# Mutating a helical minibinder against a bacterial peroxiredoxin

Target, a peroxiredoxin from Pseudomonadota (possibly one domain of it): MADKLAIMLLTVDPDHPHVCGTPFFQAAAAAAMDVEVEIYFASRSVRLLIKGVAEDIFPSDNRTKSVYGFMKDASELGVKFFACGGAMEPCDVTQEELVPECTGIAGAATFVTRVMDDDWKTITY

Starting binder, 63 residues: HSSFADFFEQLLEAAMKSPKASEKALQILFNMFMDFMYENGEIDEEDAAEMREEFEEALRRRN

Structure prediction before any mutation:
């Protein structure tokens, strides 16, 4: 049986670049082990999906690899990114502004559906 | 010692032990780990060469 992992990001956002690497590495590791992985960007975390934003922030002061670099690596391993629709208007974000690695917009009930589904494990950051 | 470096290394080790992980997926994950180590200033070029050699040997032992 394939394992399934859904990750909710609430506090991992562009104003706190030092914490933005961990969720994507963890997601990538799970995907490398053939786990189906979804990441839901809610609250201020949705700003990480805006074109240009994550590519200009770095987890460390050495600035050798952007947060977007980690996001792209996770996406290459099959990790799917969803913008939570309820977060887009408060953050002044439109669908056209989202990076191509974004799979789509998730409705309010989608993550709750994962939490209630015995086939899914969930983590919230 | 960075606690994130230890955590990421443990995740890579878990993936290396998984029979479901493809060689391609492990290479991508390893490159992410190396990029993280460079980003945090934890390794130099000589360290990176040693780690790549160890990774290649670990891949051969999986087969």

The site centres on a largely nonpolar target helix running from Gly21 to Met33. A neighbouring helix contributes Phe70, Asp73, Glu76 and Leu77, while loops supply Asp34 and the polar stretch around Ser60 and Lys65. The binder meets this surface with its first two helices and the loop between them.

All structures and effects on binding here are computed, judged from a model's assessment of the interface rather than measured. Each round mutates the working design, the best binder so far, and is compared with it.

## Round 1: phenylalanine in place of Leu11

Leu11, on the binder's first helix, rests against target Phe25, Gln26 and Ala29. With phenylalanine, the modelled interaction gets weaker, so leucine stays. The ring keeps Gln26 and Ala29, but both it and binder Phe33 lose target Phe25, suggesting that the extra bulk disturbs packing.

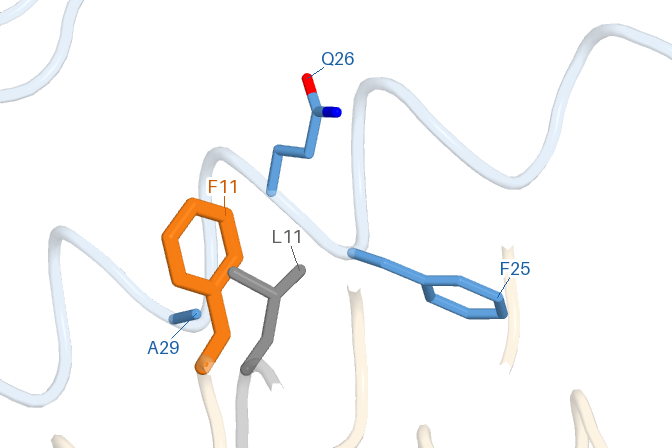
Phenylalanine in place of Leu11 beside target Phe25, Gln26 and Ala29, with the old side chain gray, the new one orange and target residues blue. Each close-up shows one of several predicted models, with close polar atoms joined by dashes; the text follows the consensus of the predictions, so the two can differ.

## Round 2: isoleucine in place of Phe8, serine in place of Met32

The binder's Phe8 contacts target Thr22 and Phe25; its Met32, on the second helix, contacts target Phe25, Ala28 and Asp73. Predicted binding is greatly improved, and both mutations enter the working design.

Ile8 keeps Phe25, Ser32 hydrogen-bonds to Asp73, and binder Leu29 now reaches target Ala32 and Leu77. Smaller side chains may let the helices settle better, though neither mutation can be credited separately.

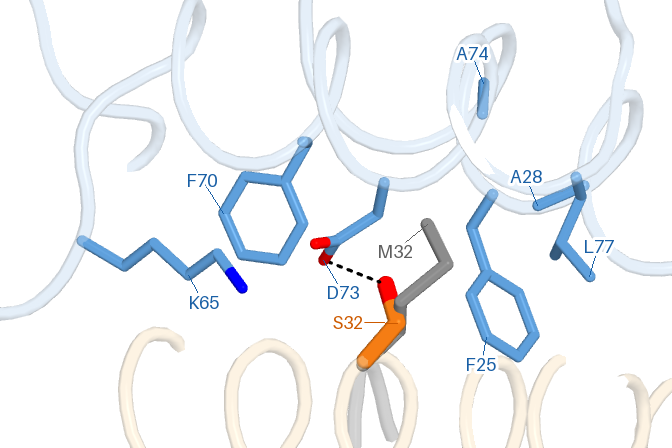
Serine in place of Met32, with target Phe25, Ala28 and Asp73.

## Round 3: leucine in place of Phe36

Phe36, on the binder's second helix, now covers target Gly21, Thr22, Phe25, Pro59 and Phe70. Leucine outperforms it in silico and is carried forward. It retains Gly21, Phe25 and Phe70, while binder Phe7 picks up Thr22. A smaller hydrophobic side chain probably fits this hollow more comfortably.

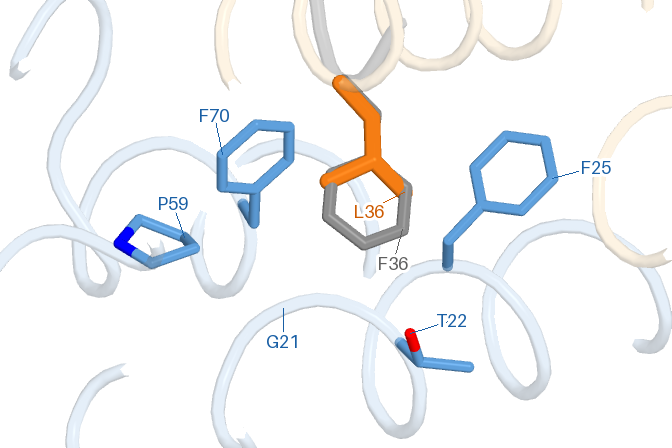
Leucine in place of Phe36, with target Gly21, Phe25 and Phe70.

## Round 4: glycine in place of Ala25

The methyl group of binder Ala25 sits against target Ala32. Removing it is predicted to be highly deleterious, and alanine is kept. Glycine only grazes the target, and binder Lys20 and Leu29 lose target Asp34 and Leu77, respectively. Glycine likely both leaves a gap and loosens the second helix.

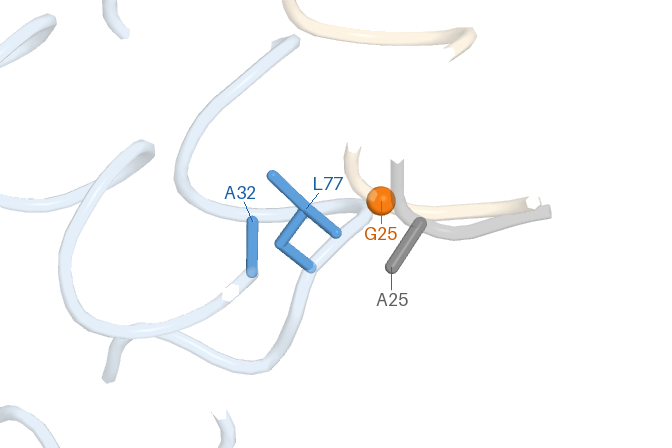
Glycine in place of Ala25, near target Ala32 and Leu77.

## Round 5: glycine in place of Leu29, tyrosine in place of Leu36

Binder Leu29 nestles among target Phe25, Ala28, Ala29, Ala32 and Leu77; binder Leu36 meets Gly21, Phe25 and Phe70. The modelled interaction gets much weaker, and the pair is dropped. No reliable bound arrangement emerges. Stripping away a central side chain could explain this, as could crowding by tyrosine.

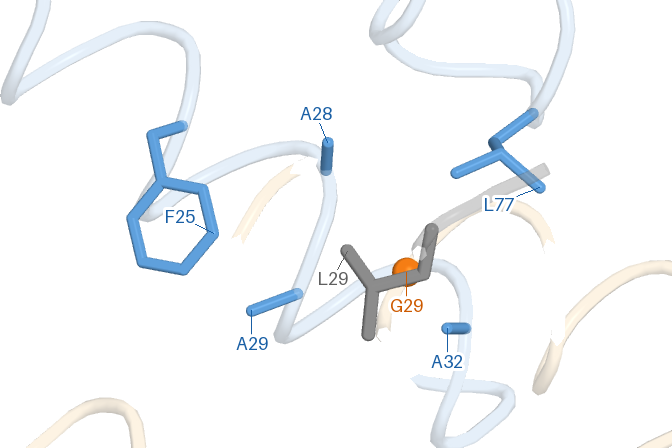
Glycine in place of Leu29, with target Phe25, Ala28, Ala29, Ala32 and Leu77.

## Round 6: phenylalanine in place of Ser32

Binder Ser32 touches target Phe25 and hydrogen-bonds to Asp73. Phenylalanine is predicted to be neutral, so serine remains. The ring spreads across target Phe24, Phe25, Ala28, Phe70, Asp73 and Ala74, perhaps making up in nonpolar contact for the lost hydrogen bond.

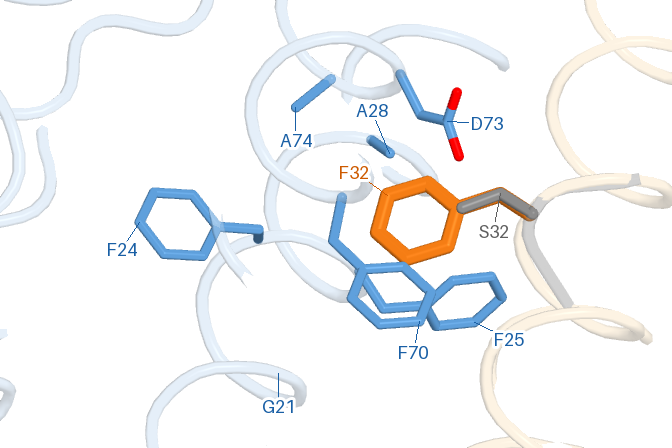
Phenylalanine in place of Ser32, among target Phe24, Phe25, Phe70 and Asp73.

## Round 7: aspartate in place of Ala25, glycine in place of Phe33, alanine in place of Glu39, leucine in place of Asn40

On the binder's second helix, Ala25 meets target Ala32, and Phe33 meets target Phe25. Glu39 hydrogen-bonds along the target's Ser60–Lys65 loop, which Asn40 only brushes. The combination underperforms in silico and is set aside.

Asp25 touches target Ala32 and Leu77, and Leu40 stays peripheral. Gly33 nearly loses Phe25, while Ala39 keeps only its backbone hydrogen bonds. Either loss could contribute.

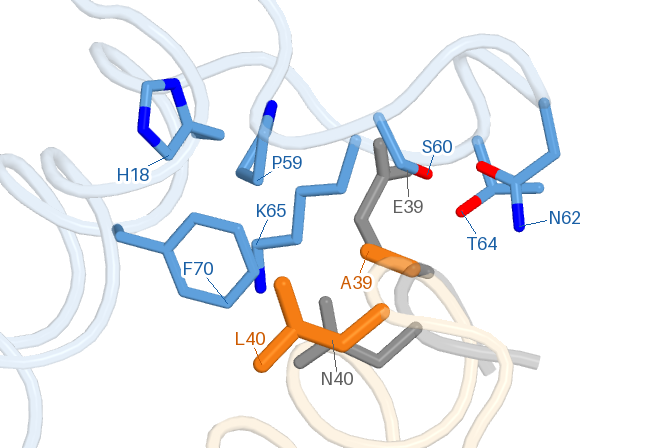
Alanine in place of Glu39 and leucine in place of Asn40, beside target Ser60, Asn62 and Thr64.

## Round 8: arginine in place of Ala25

Binder Ala25 contacts target Ala32. With arginine, predicted binding is essentially unchanged, and alanine stays. Arginine keeps that contact, reaches target Leu77 and forms a salt bridge with Asp34. The position evidently has room, but an exposed charge pair may gain little over contact with water.

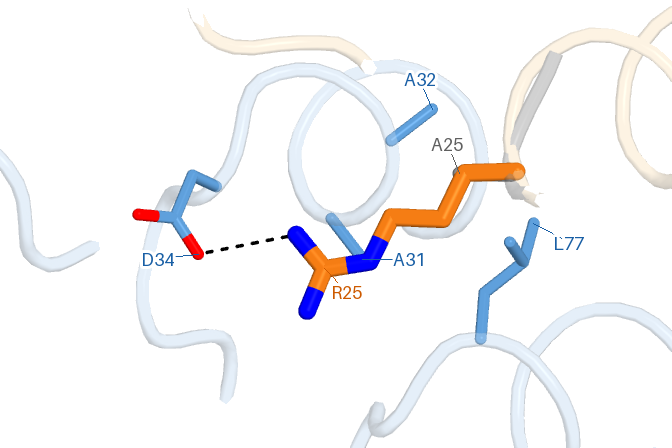
Arginine in place of Ala25, with target Ala32, Asp34 and Leu77.

## Round 9: arginine in place of Lys20

Lys20, in the loop between the binder's helices, leans on target Asp34. The mutation is predicted to be harmless, with no clear gain, and is not adopted. Arginine adds a salt bridge to Asp34 and a hydrogen bond to its backbone; these contacts alone do not explain the flat result.

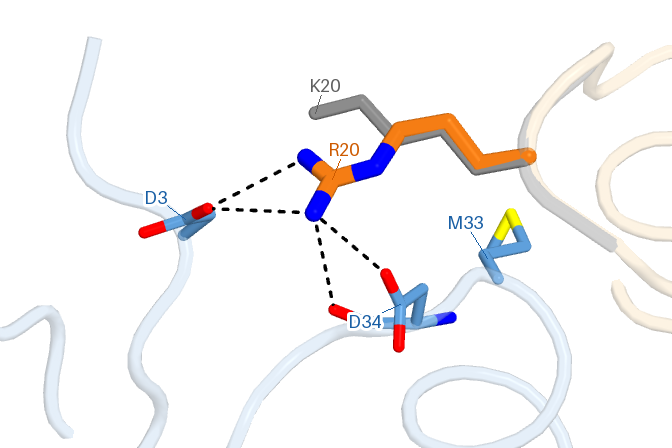
Arginine in place of Lys20, near target Asp3 and Asp34.

## Round 10: tyrosine in place of Phe7, glutamine in place of Ala14, glutamate in place of Leu29, tyrosine in place of Phe33

Binder Phe7 touches target Thr22, and Ala14 skims target Met33. Binder Leu29 and Phe33 both contact target Phe25. Predicted binding is sharply reduced, and all are discarded. The model cannot place the binder with confidence. Putting charge into Leu29's nonpolar seat is a plausible cause, though not isolated.

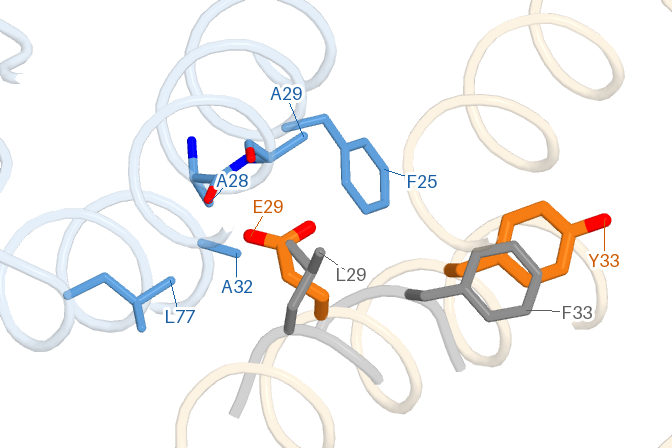
Glutamate in place of Leu29 and tyrosine in place of Phe33, near target Phe25, Ala28 and Ala29.

## Round 11: asparagine in place of Phe7

Phe7, on the binder's first helix, lies against target Thr22. Asparagine is predicted to be very harmful, so phenylalanine stays. Asn7 makes no consistent target contact, and binder Phe33 and Leu36 both lose target Phe25. The ring may therefore support the surrounding interface beyond its own modest contact.

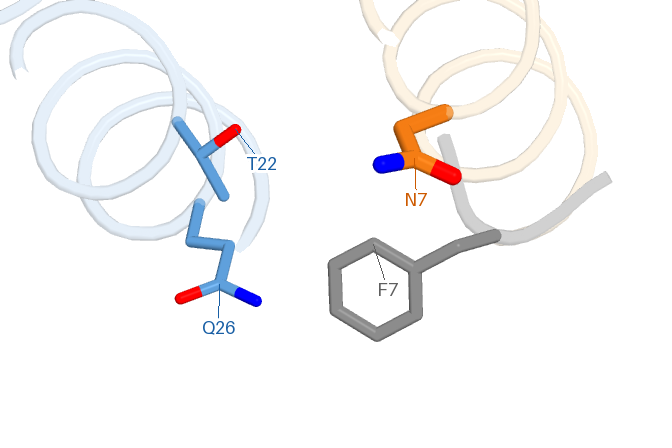
Asparagine in place of Phe7, near target Thr22 and Gln26.

## Round 12: leucine in place of Phe4, arginine in place of Lys20, threonine in place of Ser32, aspartate in place of Asn40

Binder Phe4 and Asn40 lie at the fringe, near target Thr22 and Ser60 respectively. Binder Lys20 meets target Asp34, and Ser32 bonds to target Asp73. This set badly underperforms in silico and is dropped. Its bound position is too uncertain to interpret. Arginine was tolerated alone, so suspicion falls on the other mutations.

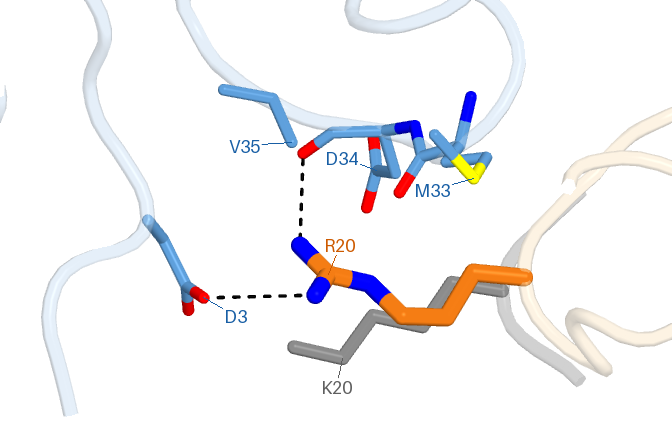
Arginine in place of Lys20, with target Asp3, Met33 and Asp34.

## Round 13: arginine in place of Lys20, alanine in place of Glu39

Binder Lys20 contacts target Asp34, while Glu39 hydrogen-bonds to the target's Ser60–Lys65 loop. The modelled interaction gets weaker, and neither is kept. Arg20 pairs with target Asp3 and Asp34, but Ala39 retains only a backbone bond to Ser60. Given round 9, losing glutamate's hydrogen bonds is the likelier cost in this background.

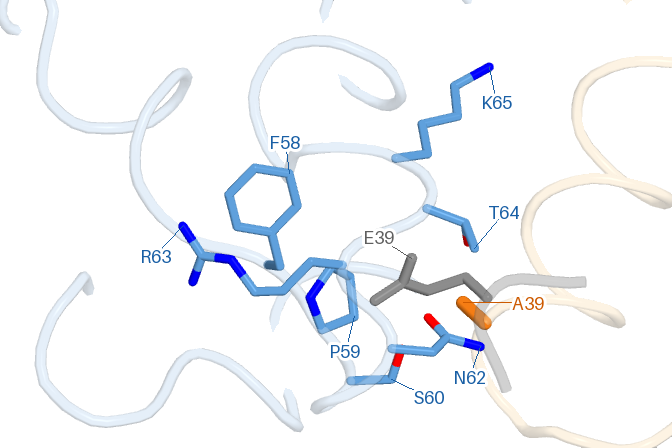
Alanine in place of Glu39, beside target Ser60, Thr64 and Lys65.

## Round 14: valine in place of Leu29, histidine in place of Ser32, glutamine in place of Tyr38, histidine in place of Glu39

Binder Leu29 and Ser32 touch target Phe25. Further along, Glu39 grips the target's Ser60 loop, and Tyr38 grazes target Asn62 and Thr64. Together the mutations are predicted to be strongly deleterious, and none is retained. No dependable complex is modelled, perhaps because the nonpolar centre and polar edge are disturbed at once.

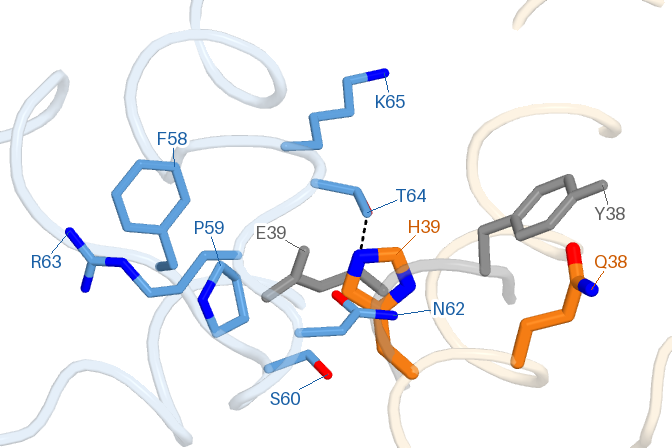
Histidine in place of Glu39 and glutamine in place of Tyr38, near target Ser60, Asn62 and Thr64.

## Round 15: glutamate in place of Asn40

Asn40, ending the binder's second helix, lightly touches target Ser60 and Asn62. Predicted binding is about the same with glutamate, so asparagine stays. The longer side chain also approaches target His18 and Pro59, probably too loosely to matter.

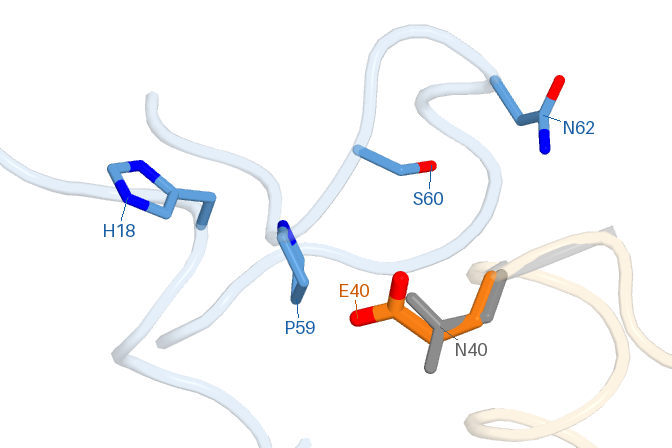
Glutamate in place of Asn40, near target His18, Pro59, Ser60 and Asn62.

## Round 16: arginine in place of Lys20, lysine in place of Ile28, phenylalanine in place of Ser32, alanine in place of Glu39

Binder Lys20 meets target Asp34, and Ile28 lies against target Glu76 and Leu77. Ser32 and Glu39 hydrogen-bond to the target's Asp73 and Ser60 loop, respectively. The combination is predicted to be beneficial and becomes the working design.

Arg20 bridges target Asp3 and Asp34. Lys28 keeps isoleucine's contacts and brings positive charge near Glu76, without a modelled salt bridge. Phe32 fills the pocket by target Phe24 and Phe70, while Ala39 now nestles against Pro59 and Phe70. Binder Tyr38 gains a backbone hydrogen bond to target Asn62, and Asn40 bonds to the backbone of target His18.

Only Lys28 is new to these rounds, but it is never tested alone. The gain may depend on the mutations fitting together.

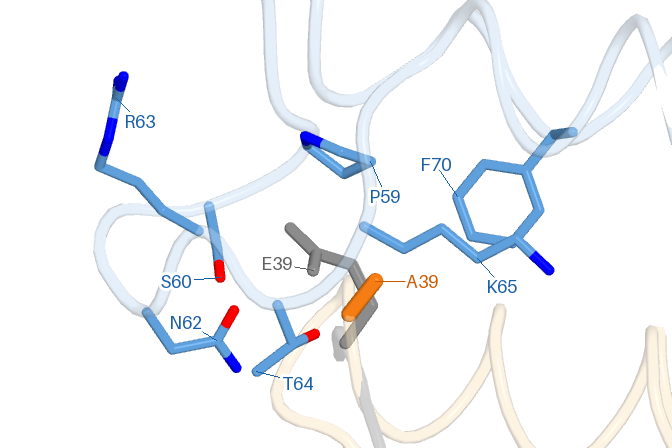
Alanine in place of Glu39, with target Pro59, Ser60 and Phe70.

## Round 17: threonine in place of Phe4, tryptophan in place of Phe32, threonine in place of Ala39, glutamine in place of Gly41

Binder Phe32 and Ala39 both contact target Phe70, while Phe4 skims target Thr22 and Gly41 skims target Ser60 and Asn62. Predicted binding falls steeply, leaving the working design as it is. The binder's placement becomes unreliable. Tryptophan might overfill the pocket, but the other mutations could equally contribute.

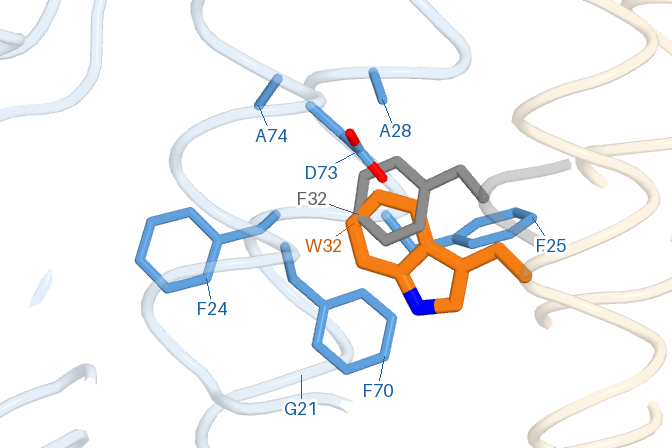
Tryptophan in place of Phe32, among target Phe24, Phe25, Phe70 and Ala74.

## Round 18: alanine in place of Ile8, proline in place of Ala14, glutamate in place of Ala39, aspartate in place of Asn40

Binder Ile8 contacts target Thr22 and Phe25, and Ala14 brushes target Met33. Ala39 meets target Pro59 and Phe70, while Asn40 bonds to target His18. The modelled interaction gets far weaker, and the set is rejected. No convincing complex emerges. Proline could break the first helix and Ala8 could leave a cavity, but the causes cannot be separated.

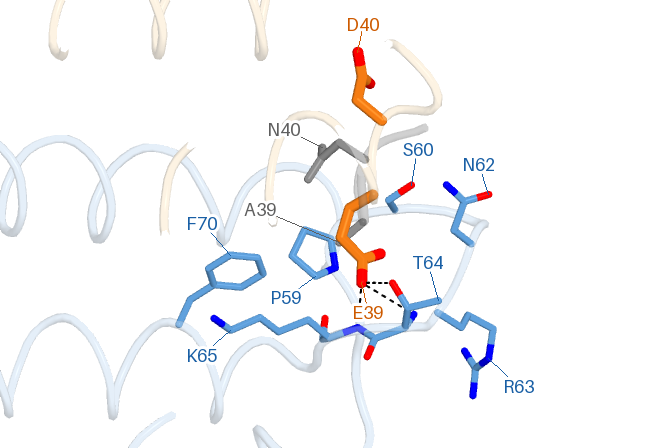
Glutamate in place of Ala39 and aspartate in place of Asn40, near target Pro59, Ser60 and Phe70.

## The final design

The best design overall comes from round 16: HSSFADFIEQLLEAAMKSPRASEKALQKLFNFFMDLMYANGEIDEEDAAEMREEFEEALRRRN

It differs from the start by Ile8, Arg20, Lys28, Phe32, Leu36 and Ala39. Its interface is modelled confidently, and predicted binding is greatly improved.

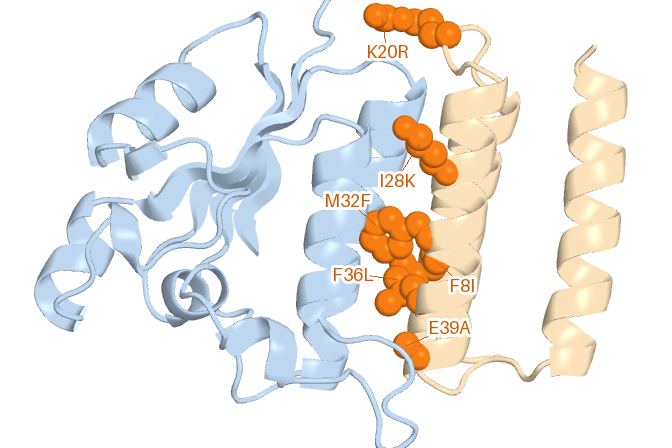
The final complex, with the target pale blue, the binder pale orange and side chains that differ from the start as orange spheres.

## What this target wants from a binder

The predictions favor well-fitted hydrophobic side chains around target Phe25, supplied by binder Ile8, Leu11, Leu29, Phe32, Phe33 and Leu36, with Phe7 alongside. Leucine is preferred to phenylalanine at binder positions 11 and 36. Position 32 accepts either serine bonding to target Asp73 or phenylalanine filling the adjacent pocket.

At the edges, binder Arg20 and Lys28 complement acidic target residues, although added salt bridges alone bring no predicted gain. Binder position 39 depends on context: hydrogen-bonding glutamate appears preferable in the earlier background, while alanine suits the final combination.

The predictions argue against glycine at binder position 25 and asparagine at position 7. Shrinking or charging Leu29 and putting proline in the first helix also look risky, though that evidence comes only from combined mutations.